Engineer: How does an antibody grip a site made largely of proline-rich loops, where hydrophobic side chains lie beside arginines and an aspartate? The target is a DUF4440 domain-containing protein from Pseudomonadota.

Its sequence is: MASLSPHPLWRMEQQFWLGDAAFHAQHLAPGALMVLPPPVGVLDRAGTLASIRGVPRWETVRFDDQVLADDGTGVVVLAYRAHASRGAPGGAYAALCSSTYVRHQDQWLLALHHQTPLP

The starting Fv is: VH: QVQLVQSGAEVKKPGSSVKVSCKASGYTPVLVFYSWVRQAPGQGLEYLGIIGGYNGTANYNEKFKGRVTITADKSTSTAYMELSSLRSEDTAVYYCARHDIDPLTLELTKMVWGQGTMVTVSS VL: DVVMTQSPLSLPVTLGQPASISCRSSQSVVDSVRNNMLYWFQQRPGQSPRRLIYKASNLDSGVPDRFSGSGSGTDFTLKISRVEAEDVGVYYCMQQLDFLGTFGQGTKLEIK

Structure prediction before any mutation:
Amino acid sequence: MASLSPHPLWRMEQQFWLGDAAFHAQHLAPGALMVLPPPVGVLDRAGTLASIRGVPRWETVRFDDQVLADDGTGVVVLAYRAHASRGAPGGAYAALCSSTYVRHQDQWLLALHHQTPLP
Amino acid sequence: QVQLVQSGAEVKKPGSSVKVSCKASGYTPVLVFYSWVRQAPGQGLEYLGIIGGYNGTANYNEKFKGRVTITADKSTSTAYMELSSLRSEDTAVYYCARHDIDPLTLELTKMVWGQGTMVTVSS
Amino acid sequence: DVVMTQSPLSLPVTLGQPASISCRSSQSVVDSVRNNMLYWFQQRPGQSPRRLIYKASNLDSGVPDRFSGSGSGTDFTLKISRVEAEDVGVYYCMQQLDFLGTFGQGTKLEIK
């Protein structure tokens, strides 16, 4: 049986920006943490799901300076610069980001995501 | 329409404690923050502290640290502020305010104030 | 400790005339993404405060466009282009670069 490729995780990362609560529920690890800008700070999985339920998501996202670290043990780290837009004037957002994915059986789950806003 | 309704006025003796409640009516988003601000008679506004309504993490003005406790009950959409070791200079109107958050940018967007609670500390 | 200093503290104005309130911070209130974390509030007599301006220059929902905010860094101004009777009250600036806000002393606006 072929294992999941760590390179498809860039598309999964995009879907965390664009996707709804159902996508998040399917791909967040049970102990997932989101480290978000103040004043929000750290959210657990339940807080993350509740915060986005029924809320419009980003319309577009583009990643720059992408780095992928894979140590072969079932942990993959993505680091990148995100550029997101909600499609309205003043709706642009940029951040330095990292995400840690862990392998669970035949699936990759997001365990940690961090955003540091940029000008 | 969101309204913040605070508990009623209180008259307290020096050395006692007061606990003021602040209940949100209507829809409460998951990510909100509650602030407590006071205003002594004829004076300006002074911050006491702020708490995350979901995670319960509080930050206090150092002036009041050790005497103020702020809590939130997300199941009832209610924030509480307790001030202990009351002194006459604690006589003030105590306001709560709720900050809503933009779910995408995570910025504070709206701010709604309670009606205020008069706390009078007299011997 | 950030100190917020307002000027003037008392502002008598004739109806229909402009009003201007200055706010100075002892330290920069610019955050890591270049936002000016400076806010303006109005408190009408006997009422709770109401936010007018967020991030120095953005009008809150439902605030008349005769109000405007400007400035950056440490020096900020609230302007009312034409004062109306309902504008009577005390105006506060506040910095909130971190979780806790720091208010200025207030400026009492009165109609002459």

Analyst: It has to cover nonpolar surface without burying charges that have no partner. Every structure and binding outcome here comes from computation rather than measurement. H: and L: mark the binder's heavy and light chains, each numbered sequentially, and target residues have no prefix. Each variant is built on the best design so far, the template.

Engineer: How does L:F99L compare with the starting template in affinity?

Analyst: It is predicted to outperform it, and becomes the template. Both side chains at this CDR-L3 position rest against P39. The smaller leucine may fit the proline ring more comfortably, though the unchanged contact does not explain the gain.

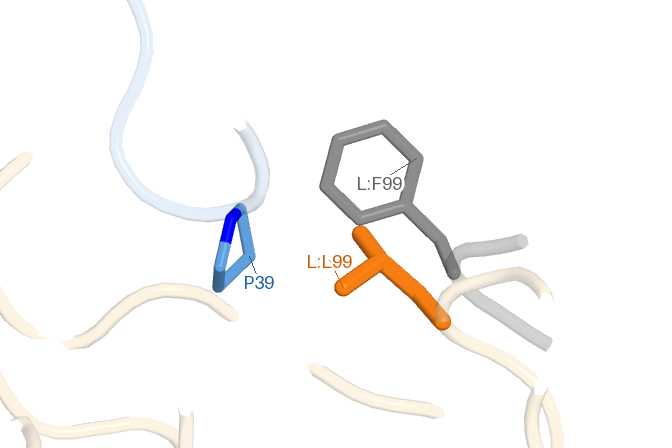
L:F99L beside P39, with the old side chain in gray, the new one in orange and the target in blue. Here and below, any dashes link polar atoms that lie close in one sampled model; only those that persist from model to model count as bonds in the text.

Engineer: Does L:M37L weaken the interaction?

Analyst: No, the modelled interaction is essentially unaffected, and the template stays. Neither methionine nor leucine at this CDR-L1 position keeps in contact with the target.

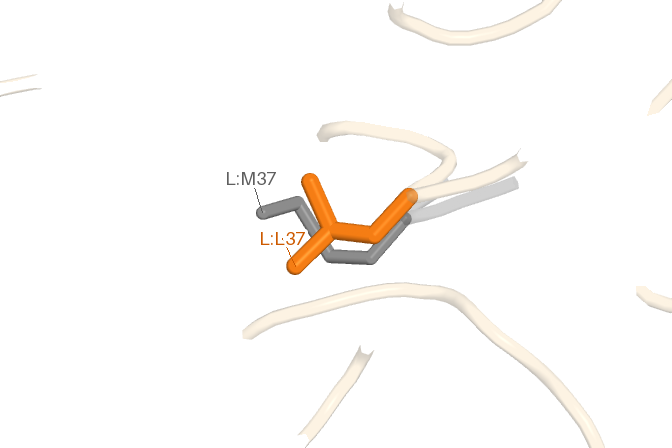
L:M37L, with no target residue near enough to draw.

Engineer: Does H:Y54D show enhanced affinity?

Analyst: No, predicted affinity is greatly diminished. The CDR-H2 tyrosine lies against L43, whereas the aspartate variant cannot be placed reliably. Trading a broad ring for a short, charged group probably suits that hydrophobic neighbour poorly.

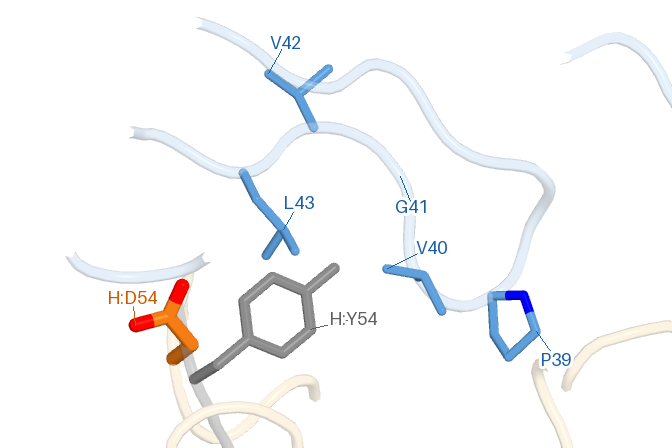
H:Y54D with target residues P39 through L43.

Engineer: Is binding preserved, improved or reduced following H:L104M?

Analyst: Sharply reduced, in the prediction. This CDR-H3 leucine nestles against R57, W58 and R86. Methionine keeps those neighbours and adds P56, so lost contacts are not the explanation. A compact, branched shape may fit better than a flexible chain.

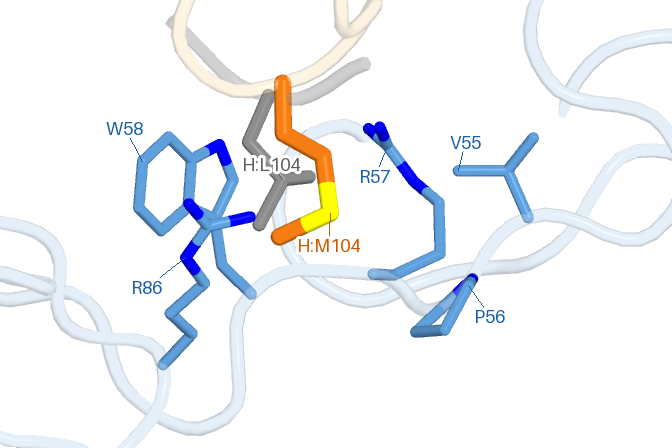
H:L104M among target residues V55, P56, R57, W58 and R86.

Engineer: How does L:R34K compare with the template?

Analyst: It matches it closely in predicted affinity and is not kept. Lysine preserves the positive charge in CDR-L1 and touches P119 as arginine does. Elsewhere, H:I101 loses its contact with V40, at no evident cost.

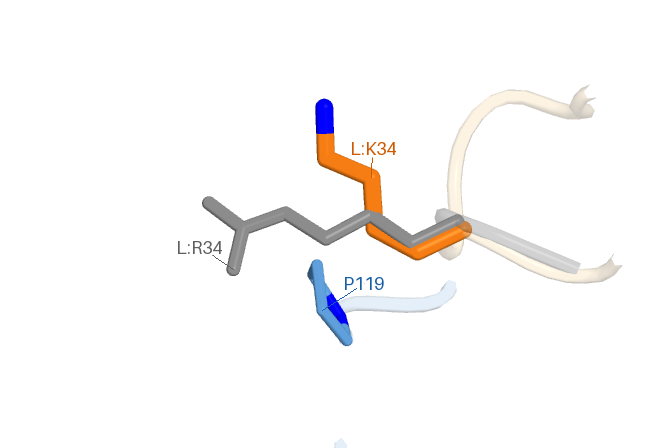
L:R34K next to target residue P119.

Engineer: Does H:P103W weaken the interaction?

Analyst: Yes, the computed interaction is far weaker. Proline in CDR-H3 sits against V55, while tryptophan reaches L36, L43, S51 and I52 instead, and H:L106 picks up P37. Proline restricts the backbone, so the added reach plausibly comes at the expense of the loop's shape.

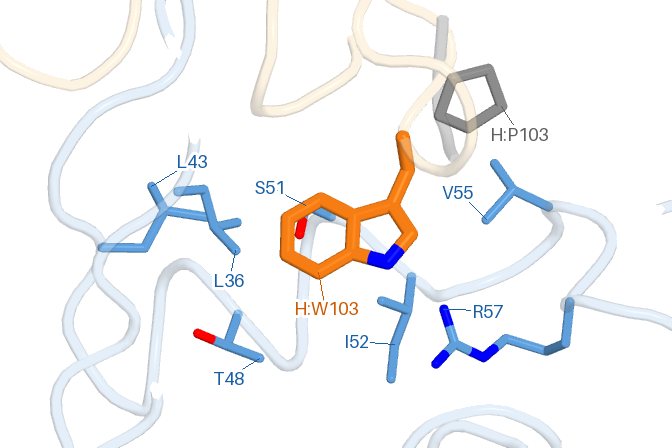
H:P103W with target residues including L36, L43, S51, I52 and V55.

Engineer: Does L:R34M enhance affinity over the template?

Analyst: No, predicted affinity is comparable, so arginine stays. Methionine still meets P119, which suggests that the contact needs no positive charge.

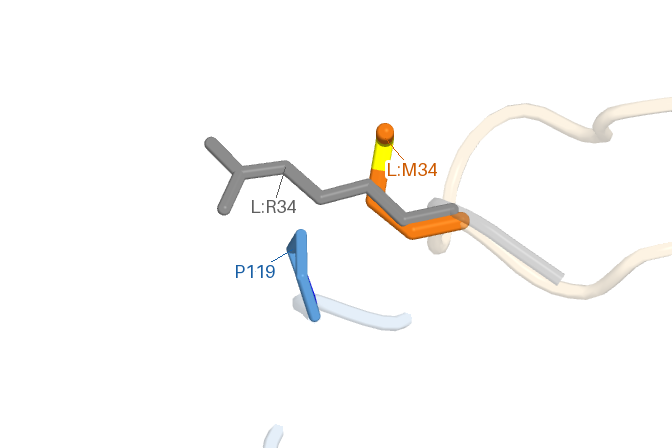
L:R34M beside target residue P119.

Engineer: Is binding preserved, improved or reduced with H:D102Q?

Analyst: It is predicted to be greatly reduced. The CDR-H3 aspartate forms a salt bridge with R86, and with glutamine the binding arrangement becomes uncertain. A neutral amide can form hydrogen bonds, but it probably cannot replace that charge pairing.

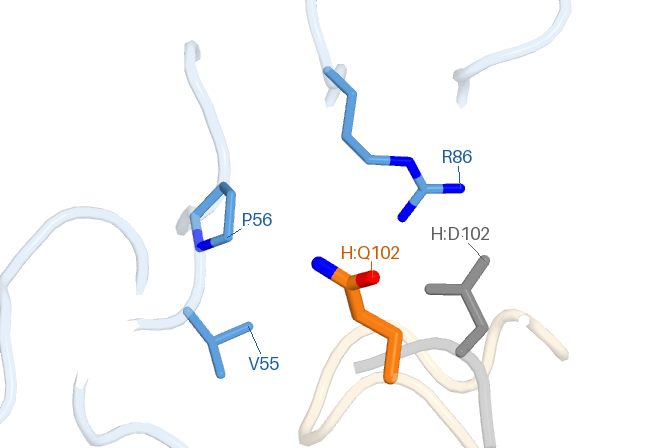
H:D102Q with target residues V55, P56 and R86.

Engineer: Where does L:R34G stand against the template?

Analyst: About level in modelled affinity, and the template is unchanged. Glycine gives up the P119 contact and makes no lasting replacement. Together with lysine and methionine, that suggests this side chain contributes little.

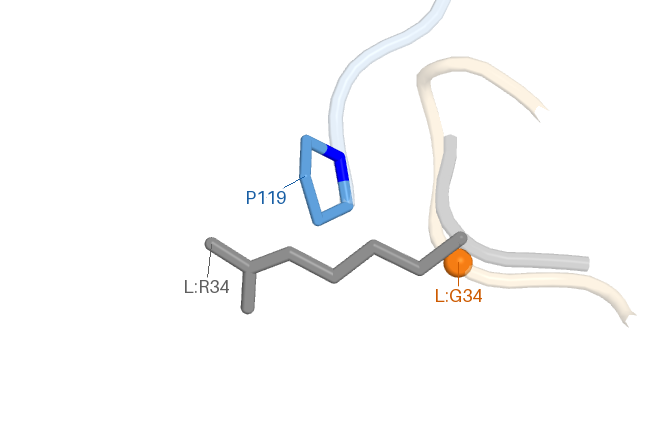
L:R34G near target residue P119.

Engineer: Does H:D102Y weaken binding?

Analyst: Yes, predicted binding falls steeply. The carboxylate that pairs with R86 is gone, and no dependable arrangement emerges. Aromatic rings can stack on arginine, but tyrosine and glutamine both fare badly, pointing to a need for a short, negatively charged side chain.

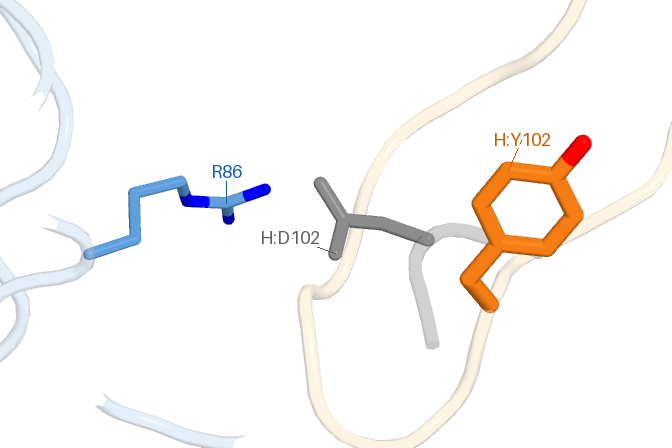
H:D102Y laid onto the template's pose, with target residue R86.

Engineer: Does H:L104F show enhanced affinity?

Analyst: No, computed affinity is much diminished. Leucine fits against R57, W58 and R86, while the phenylalanine variant has no trustworthy placement. The rigid ring may be too bulky, though there are no reliable contacts to confirm that.

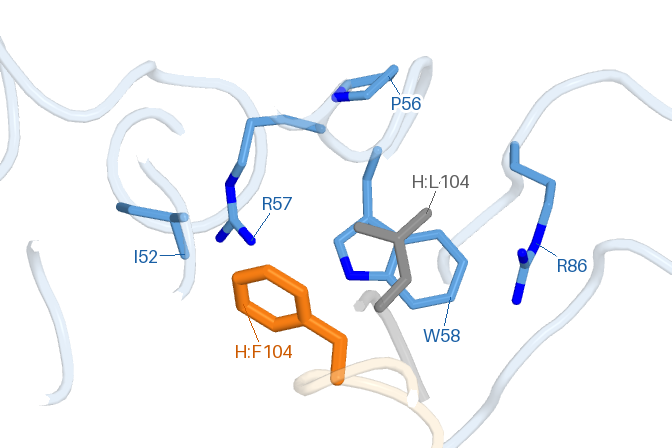
H:L104F laid onto the template's pose, with target residues I52, P56, R57, W58 and R86.

Engineer: Is binding preserved, improved or reduced after H:L104N?

Analyst: Reduced in the prediction, though less severely than with methionine or phenylalanine. Asparagine still touches W58 and forms hydrogen bonds to R57 and the P56 backbone, but loses R86. Its roughly leucine-like shape may limit the damage, with polar bonds only partly repaying the lost hydrophobic packing. Leucine stays.

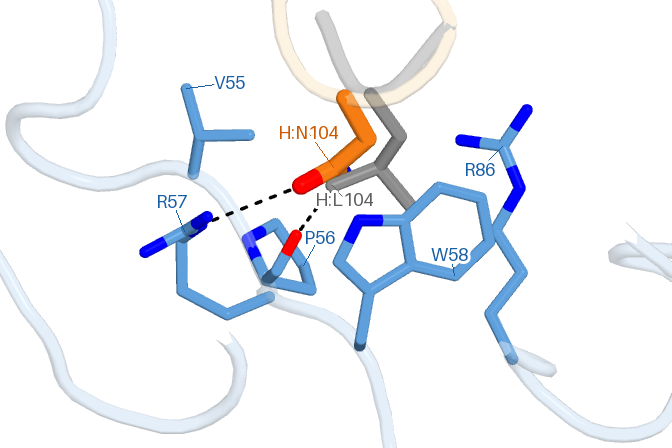
H:L104N among target residues V55, P56, R57, W58 and R86.

Engineer: How does H:I101V compare in affinity?

Analyst: It is predicted to outperform the template, and is carried forward with L:F99L. Isoleucine in CDR-H3 presses on V40, whereas valine, a carbon smaller, only grazes it. Less contact does not itself explain a gain, but the trimming may let the surrounding loop settle better.

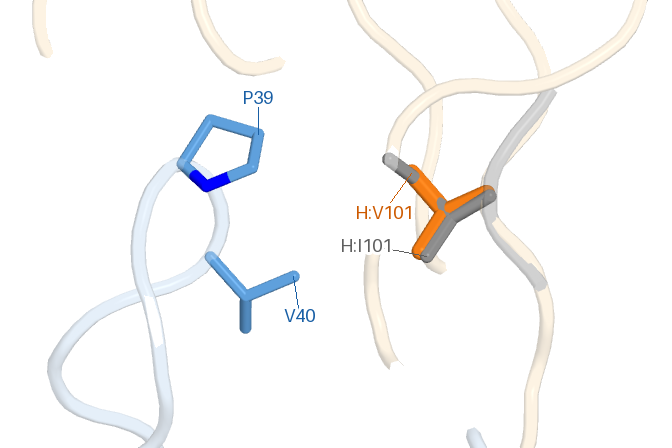
H:I101V beside target residues P39 and V40.

Engineer: Does H:L106F weaken the interaction?

Analyst: No, the modelled interaction tightens, and the mutation joins the template. Phenylalanine keeps this CDR-H3 position's contacts with L36 and V40 and adds P37. Next door, H:T105 now lies against W58 and Y93. Aromatic faces pack well on proline, so the gain may reflect both the ring's fit and better seating of its neighbour.

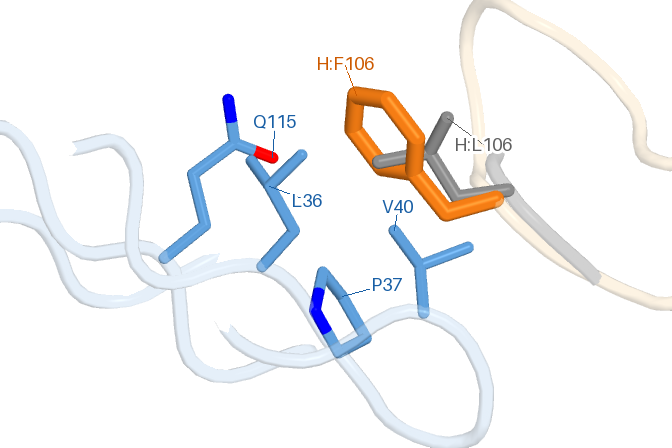
H:L106F with target residues L36, P37, V40 and Q115.

Engineer: Does H:Y54F enhance affinity over that template?

Analyst: No, predicted affinity is comparable, and tyrosine stays. In this template it contacts L43, D44 and G47, with hydrogen bonds to D44 and the G47 backbone. Phenylalanine gives up those bonds and rests on V40 and L43. Given the aspartate result, the ring seems to matter more than the hydroxyl.

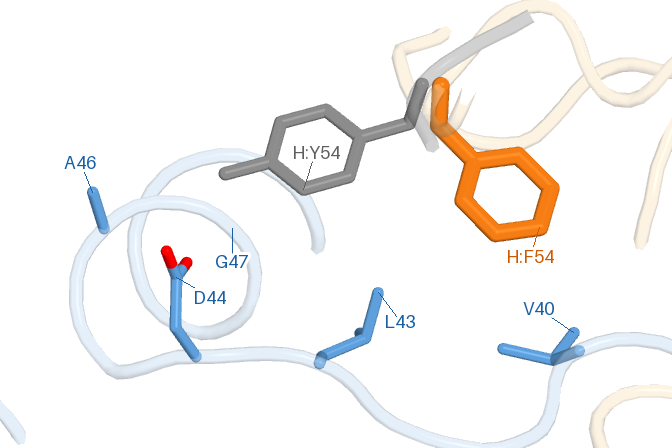
H:Y54F with target residues V40, L43, D44, A46 and G47.

Engineer: Is binding preserved, improved or reduced following H:L31S?

Analyst: Greatly reduced, by prediction. The CDR-H1 leucine spans V40, L43 and S51. Serine holds no persistent contact, and H:Y54 also loses its hydrogen bond to the G47 backbone. A small polar residue probably leaves this patch uncovered and the tyrosine less well supported.

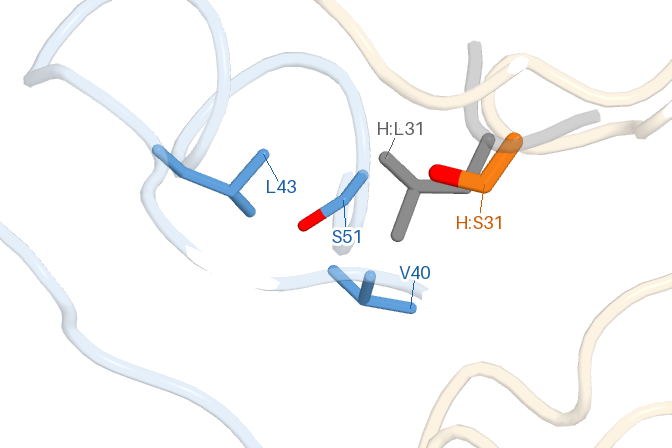
H:L31S beside target residues V40, L43 and S51.

Engineer: Which design ranks best overall?

Analyst: The one carrying L:F99L+H:I101V+H:L106F. It is predicted to bind far better than the start, and its interface is modelled with confidence.

Its sequence is: VH: QVQLVQSGAEVKKPGSSVKVSCKASGYTPVLVFYSWVRQAPGQGLEYLGIIGGYNGTANYNEKFKGRVTITADKSTSTAYMELSSLRSEDTAVYYCARHDVDPLTFELTKMVWGQGTMVTVSS VL: DVVMTQSPLSLPVTLGQPASISCRSSQSVVDSVRNNMLYWFQQRPGQSPRRLIYKASNLDSGVPDRFSGSGSGTDFTLKISRVEAEDVGVYYCMQQLDLLGTFGQGTKLEIK

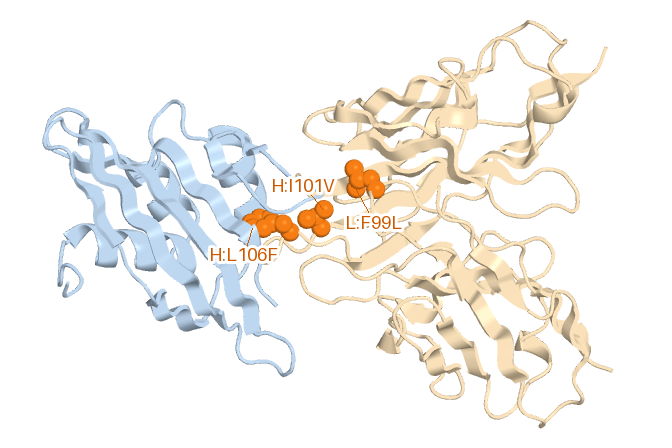
The whole final complex, with the target pale blue, the binder pale orange and the side chains of L:F99L+H:I101V+H:L106F as orange spheres.

Engineer: What does this target want from a binder?

Analyst: The predictions favor a closely fitted hydrophobic surface, mostly from the heavy chain, with an acidic partner for R86. In CDR-H3, that means aspartate at H:102, proline at H:103 against V55, leucine at H:104 against R57, W58 and R86, and phenylalanine at H:106 over L36, P37 and V40. Around L43, they favor leucine at H:31 and an aromatic ring at H:54. Beside P39 and V40, somewhat smaller aliphatic residues do better: leucine at L:99 and valine at H:101. Positions L:34 and L:37 are indifferent to the substitutions tried.

The predictions argue against removing the charge at H:102, putting small polar residues at H:31 or H:54, or changing the shapes at H:103 and H:104, even when a larger side chain touches more of the target.